The starting design is a minibinder of 84 residues, set against the pyruvate dehydrogenase E2 component from Alteromonadales, or possibly a single domain of that protein.

Target sequence: MSQPDKVIPLKGLRGMIANNMMSSLQQSAQLSFMTDVMIDPLLNFRKIFKDRGIAIGVEDVLLKCVSQSLAHYPIFNGTIEQGEIRLKNDHAISIATPIAGGLAAPKIDNINLLSLEEISSQRRDLISRAHNNQLKPSEMSGGTFTISNLGQTRVTYFTPIINSPQIAILGIGRIKSQVKLDKNGVCIEYNTMGLSLTCDHRAIDGQPAGDFLTHLAETIEQLTEGSFT

Starting design: ESFADRFNPNDPEYLRLREELIKRLGDEDLSKNELKFLKTIIRFAYILFFEENPKKKTITLDEFYDAIQKAVKYFQLSYYYDDN

Structure prediction before any mutation:
Amino acid sequence: MSQPDKVIPLKGLRGMIANNMMSSLQQSAQLSFMTDVMIDPLLNFRKIFKDRGIAIGVEDVLLKCVSQSLAHYPIFNGTIEQGEIRLKNDHAISIATPIAGGLAAPKIDNINLLSLEEISSQRRDLISRAHNNQLKPSEMSGGTFTISNLGQTRVTYFTPIINSPQIAILGIGRIKSQVKLDKNGVCIEYNTMGLSLTCDHRAIDGQPAGDFLTHLAETIEQLTEGSFT
Amino acid sequence: ESFADRFNPNDPEYLRLREELIKRLGDEDLSKNELKFLKTIIRFAYILFFEENPKKKTITLDEFYDAIQKAVKYFQLSYYYDDN
């Protein structure tokens, strides 16, 4: 009649991973901040590339936007470990990627130096190789910032756990429709996307975190055809 | 050239150690995806060890276990990844 309870022991491999996640939370002062961004400029920007026959994902554009904000606020691009904060010149952004049985976060090096097409090509390659158990340790270490995307769900905001020893992680939520009145009182429809930033408060106070998210949101909202040229 | 580029997944010693580690680290009733995940982490740990220790020619079971503890930091679990 009723099925027995499903028991999943936290031992062996699962125990090791569980202990690592607890250790990450215990070693940093994680604090999260959330905002909405008007995403229509990014969607329109992607359409321009699509009309040229070039498939560019939302995450590809977001990686460049994040890279511009990291350039403006370098404290977010680095590591904190062994009593030291190390600010990195390379924008080596890790991308949370589903794999069989879990999640890996391979990185793309030098985002600040890559074109959108190069980012898209490398991200596609990393995802494919992640699914085929072909990721190398060099691709999984040395990241300076992470993005994690739950936009295929109904999640708007969440509190992602920092990818230790990095200092911050950006959570990307769903895109949803909104309505506002323009200056003439006419209803206009627009789209928003949730942004969630978790920071290590040992390195980053609330004002810098707010400034980073503001800059990122404005960078996304100001995207035009000529952006990143 | 990195060890990742030279790595032979069919190396008999690697496969022997991998099977021993699967017994040590796995639950008795691993799902297909759980087994794939464990194998992914074991492979990653093996490569990581030789990249960090380029003068070594072999790895002991204890060293391999310690490498797995380092490797798990790069991965997270999914509790429902095997559902149809």

The binder rests mainly on its second and third helices and the loop that follows them. On one side, its L25, L38, I41 and V72 meet a target helix bearing L13, M16 and I17, while its E34 forms a salt bridge with target R14. In the middle, binder F37 and F75 pack on the target's strands around I99, and the backbone of binder Q76 hydrogen-bonds to that of target L103. On the other side, binder F44, I47 and L48 cover target P137, and binder D5 pairs with target K136.

All structures and outcomes here are a computer model's predictions, not laboratory measurements. Each design is made from, and compared with, the best so far, called the template.

The first design carries L25N, and predicted binding is about the same. At this position in helix 1, leucine packs on target G12 and M16. The smaller, polar asparagine gives up M16 but still touches G12 and hydrogen-bonds to the backbone of target L13. Binder D27 also gains backbone partners there, so polar contacts may offset the lost packing. The template stays as it is.

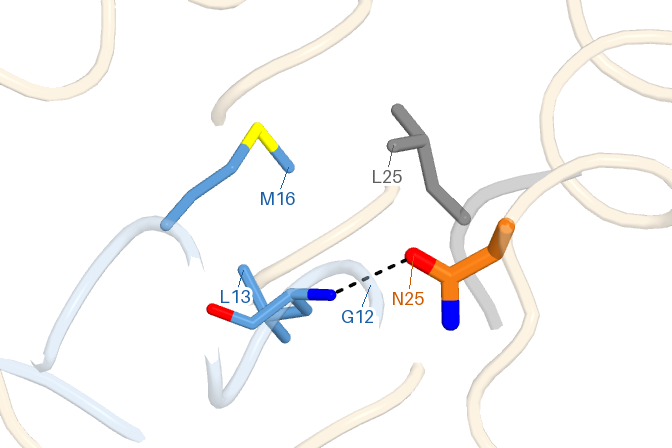
L25N beside target G12, L13 and M16, with the old side chain gray, the new one orange and target residues blue. These views use one predicted model apiece and draw its polar contacts as dashes; only those that persist from model to model count as bonds in the text.

R43A leaves predicted binding essentially unchanged. In helix 2, the arginine lies against target N133 and hydrogen-bonds to the backbone of target L135. Alanine reaches neither, which suggests that these contacts add little. The mutation is not kept.

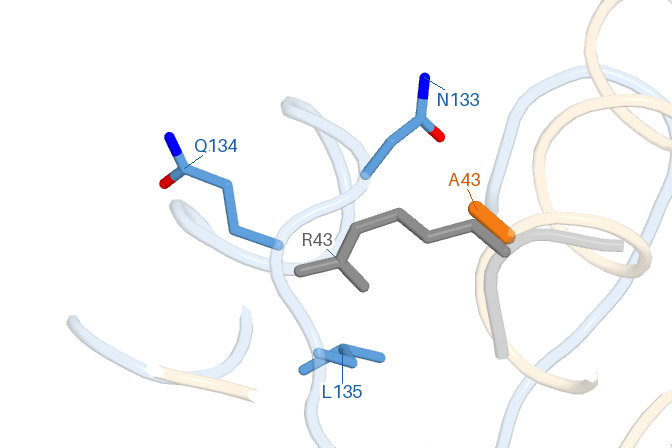
R43A with target N133, Q134 and L135.

With Q69I and Y74M, both in helix 3, predicted binding holds level. Isoleucine packs on target M16 as glutamine did. The flexible methionine keeps tyrosine's contacts with target M140 and S141 and adds P137. However, the pose shifts and binder F37 and I41 lose target L13, perhaps cancelling any gain. Neither mutation is retained.

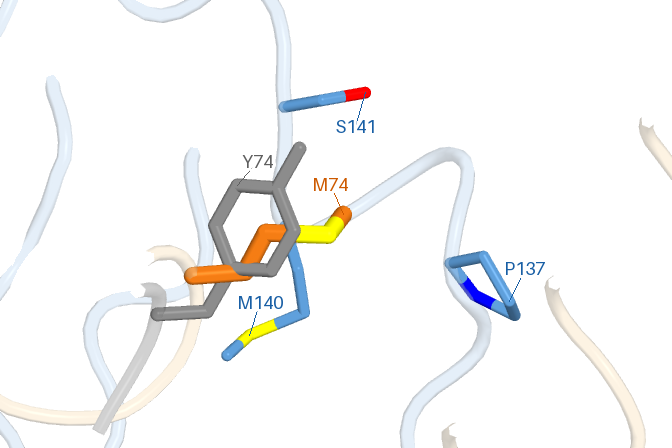
Y74M with target P137, M140 and S141.

Pairing F44H with Y81H makes no real difference to predicted binding. Histidine at 44 preserves the ring's packing on target P137 and M140, reaches L135 and K136, and uses its polar character to hydrogen-bond to the L135 backbone. Binder Y81, in the terminal loop, only grazes the target, and its replacement makes no lasting contact. The template is unchanged.

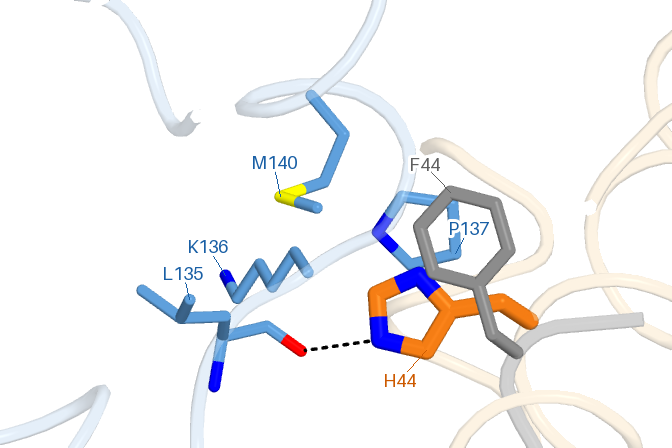
F44H with target L135, K136, P137 and M140.

Next come F37L and L77Y, and predicted binding is stronger. The smaller leucine at 37 stays against target G101 and G102 but lets go of L13, I17 and I99. In the loop, tyrosine at 77 keeps the packing on target R14 and I17 and adds a hydrogen bond to the R14 backbone, something a leucine side chain cannot offer. That bond is a plausible source of the gain, although the two mutations are not tested separately. This design becomes the template.

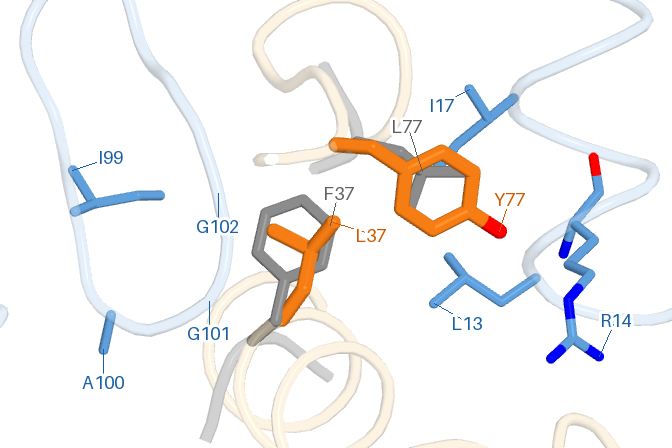
F37L and L77Y among target L13, R14, I17 and I99 through G102.

Predicted binding is weaker with E51L and Q76I. Binder E51, in helix 2, only brushes target P137 and S138, and leucine there finds no stable partner. Isoleucine at 76 keeps both the packing and the backbone hydrogen bond with target L103. The local contacts therefore explain little. Farther away, binder A4 and D5 lose target K136, including the salt bridge, which may contribute. Both mutations are dropped.

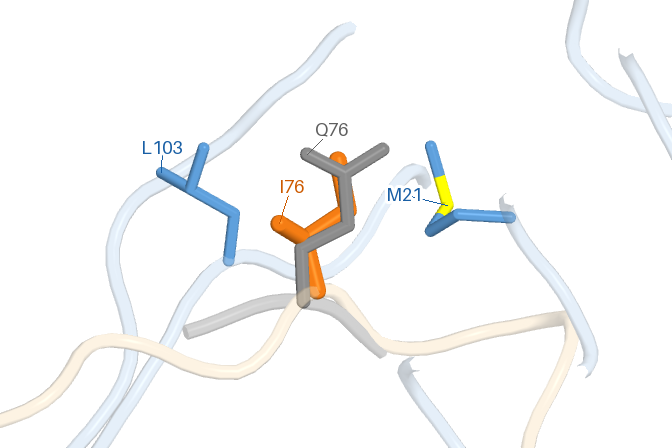
Q76I with target M21 and L103.

The combination of L38T and V72S gives stronger predicted binding. Threonine at 38 still packs on target L13. In helix 3, serine at 72 trades valine's hydrophobic contact with target M16 and I17 for hydrogen bonding to target N20, whose amide is a natural partner for a hydroxyl. Binder L37 also picks up target I99. The polar pairing may be what helps, but credit belongs to the two mutations together, and both enter the template.

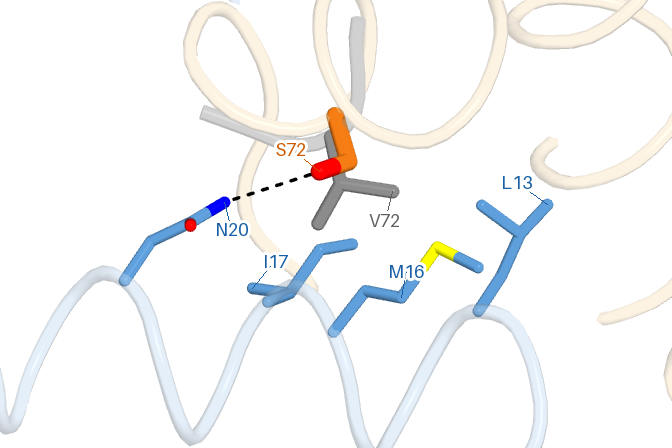
V72S with target L13, M16, I17 and N20.

I47L and Y74F produce no clear change in predicted binding. Leucine covers target P137 as isoleucine did, and phenylalanine stays on target M140 and S141. The tyrosine hydroxyl thus appears dispensable. Binder T40 loses its hydrogen bond to target N133 without evident cost, and the template stands.

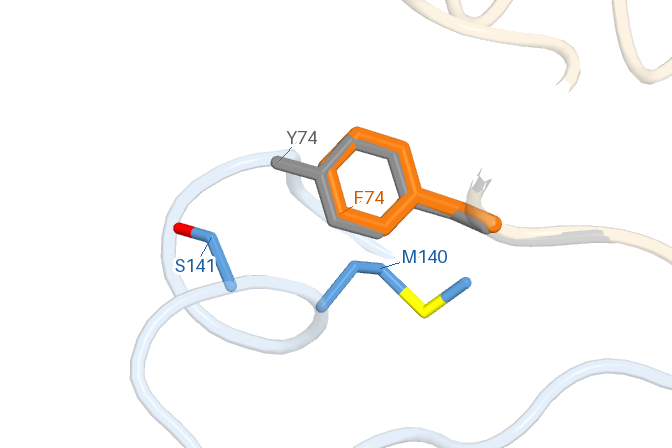
Y74F with target M140 and S141.

With L48K and F75L, predicted binding weakens. Lysine puts a charge where leucine packed on the nonpolar ring of target P137, and it merely skims target S141. In the loop after helix 3, F75 spans target I99, A104 and M140, whereas the smaller leucine reaches only A104. Either loss of hydrophobic packing could account for the result, so the cause remains shared. The pair is discarded.

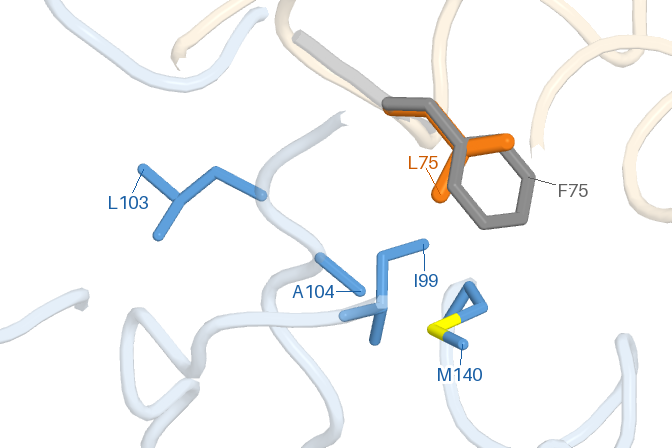
F75L with target I99, L103, A104 and M140.

Introducing two tyrosines, L37Y and F44Y, leaves predicted binding about where it was. Tyrosine at 37 adds contact with target A100 and a hydrogen bond to the backbone of target L103. Tyrosine at 44 bonds to the backbone of target L135 but leaves P137. New hydrogen bonds do not guarantee a gain, possibly because polar groups must shed water to form them. Neither mutation carries forward.

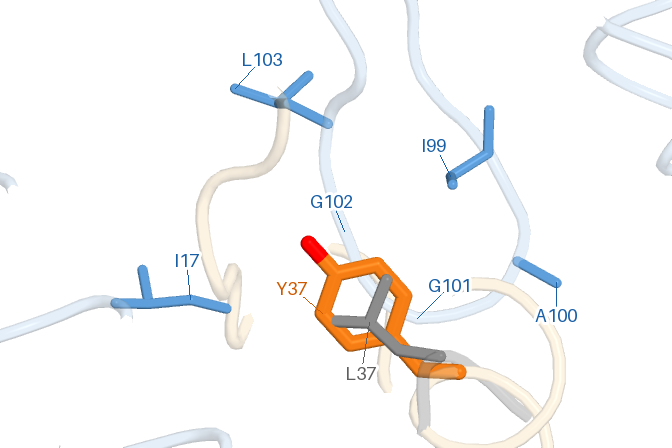
L37Y with target I17 and I99 through L103.

For D5E with Y81H, predicted binding is again similar. Glutamate maintains the salt bridge from the binder's opening loop to target K136, suggesting that either acid can reach the lysine. Histidine at 81 loses the contact that tyrosine makes with target P98 in this template, with no apparent penalty. The template stays.

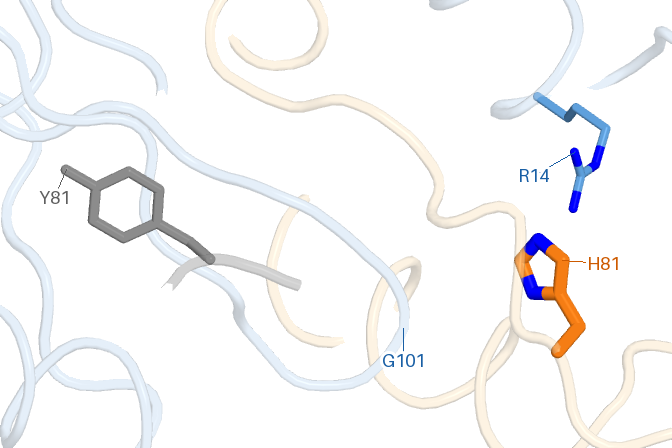
Y81H near target R14 and G101, with the old binder laid onto the new pose.

Y80D has no appreciable effect on predicted binding. Neither tyrosine nor aspartate at this loop position holds a steady contact with the target, which probably explains why such a different side chain is tolerated. It is not adopted.

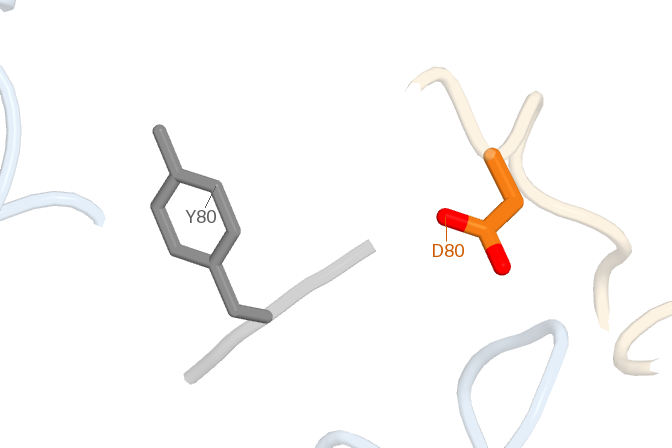
Y80D, with the old binder laid onto the new pose and no target residue close enough to draw.

The single mutation I41V makes predicted binding stronger. Both side chains pack on target L13 from helix 2, but valine is one carbon smaller. Around it, binder L37 gains contact with L13, while binder L25, D27 and T38 lose theirs. The trim may let the helix settle more comfortably against this leucine, though the contacts alone do not establish why it helps. V41 joins the template.

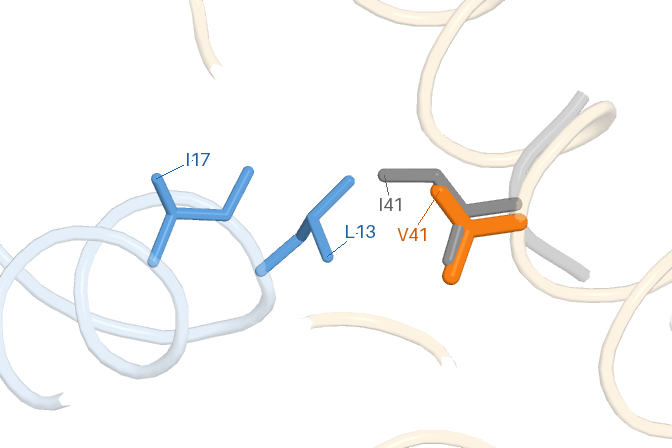
I41V with target L13 and I17.

On its own, I47L leaves predicted binding unchanged. The two isomers both pack on target P137, so the branching of the side chain seems to matter little here. The template keeps isoleucine.

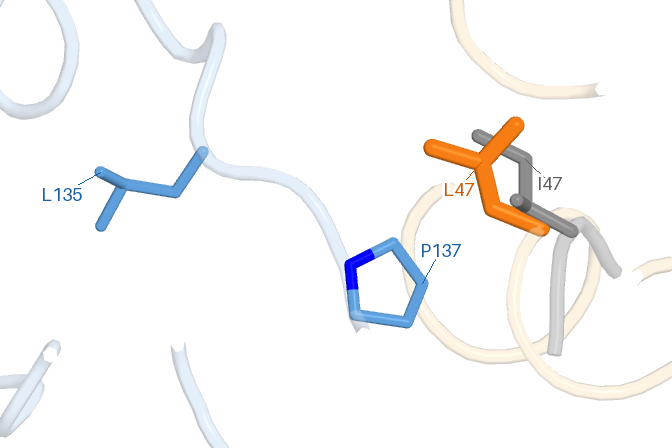
I47L alone, with target L135 and P137.

When I47L is combined with Q69K, predicted binding remains comparable. Leucine again sits on target P137, and lysine lies against target M16, presumably using the hydrocarbon part of its side chain. Glutamine, isoleucine and lysine at 69 all make this contact, suggesting a permissive position. Neither mutation is kept.

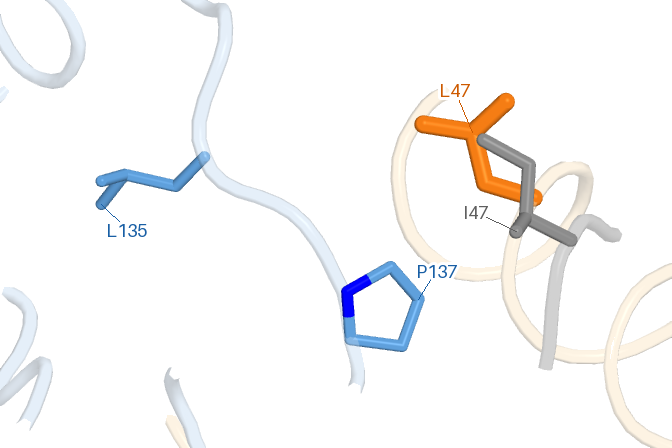
I47L in the design that also carries Q69K, with target L135 and P137.

F44L with Y74F neither strengthens nor weakens predicted binding noticeably. Leucine at 44 holds target P137 and exchanges M140 for K136, while phenylalanine at 74 still covers target M140 and S141. An aromatic ring at 44 therefore looks optional, and the template remains in place.

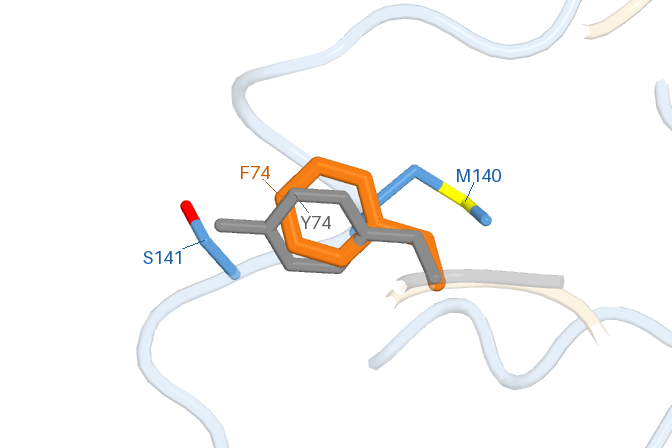
Y74F in the design that also carries F44L, with target M140 and S141.

With I47A and F75D, predicted binding is far weaker. The model no longer places the binder with confidence, so no new contacts can be read. Alanine removes most of the side chain that covered target P137, and aspartate brings a charge to the hydrophobic patch of target I99, A104 and M140. Both changes could be costly, and their effects cannot be separated. The design is set aside.

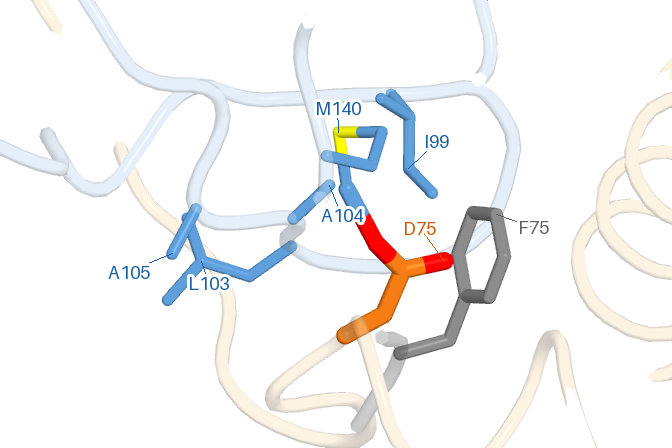
F75D with target I99, L103, A104, A105 and M140.

The best design overall carries F37L, L38T, I41V, V72S and L77Y. Its predicted binding is far stronger than that of the starting design, and its interface is modelled with confidence.

Final design: ESFADRFNPNDPEYLRLREELIKRLGDEDLSKNELKLTKTVIRFAYILFFEENPKKKTITLDEFYDAIQKASKYFQYSYYYDDN

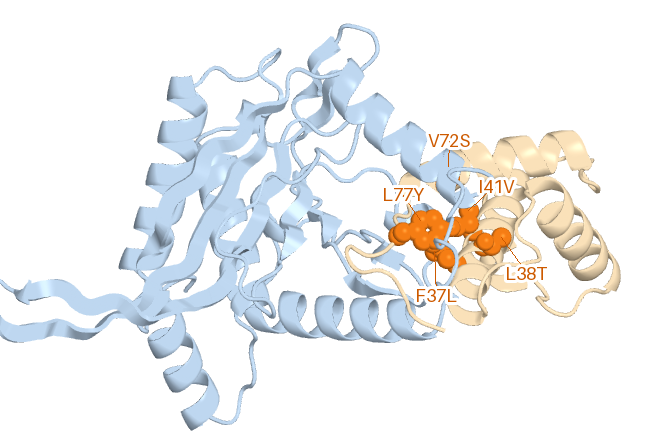
The whole final complex, with the target pale blue, the binder pale orange and the side chains that differ from the start as orange spheres.

For this target, the predictions favor a hydrophobic center with well-placed polar partners around it. Binder position 75 appears best served by a large nonpolar ring spanning target I99, A104 and M140, and positions 47 and 48 by aliphatic side chains on target P137. Near target L13, valine is favored over isoleucine at 41. Leucine at 37 together with tyrosine at 77, against target R14 and I17, is also favored, as is threonine at 38 together with a serine at 72 that hydrogen-bonds to target N20. The best design retains the salt bridges from binder D5 and E34 to target K136 and R14, and the backbone pairing of binder Q76 with target L103.

Binder positions 25, 43, 44, 69, 74, 80 and 81 tolerate the substitutions tried, with no predicted gain. The changes to avoid are those that shrink or charge the side chains at 47, 48 and 75, along with the combination of E51L and Q76I, although all of these warnings rest on paired mutations.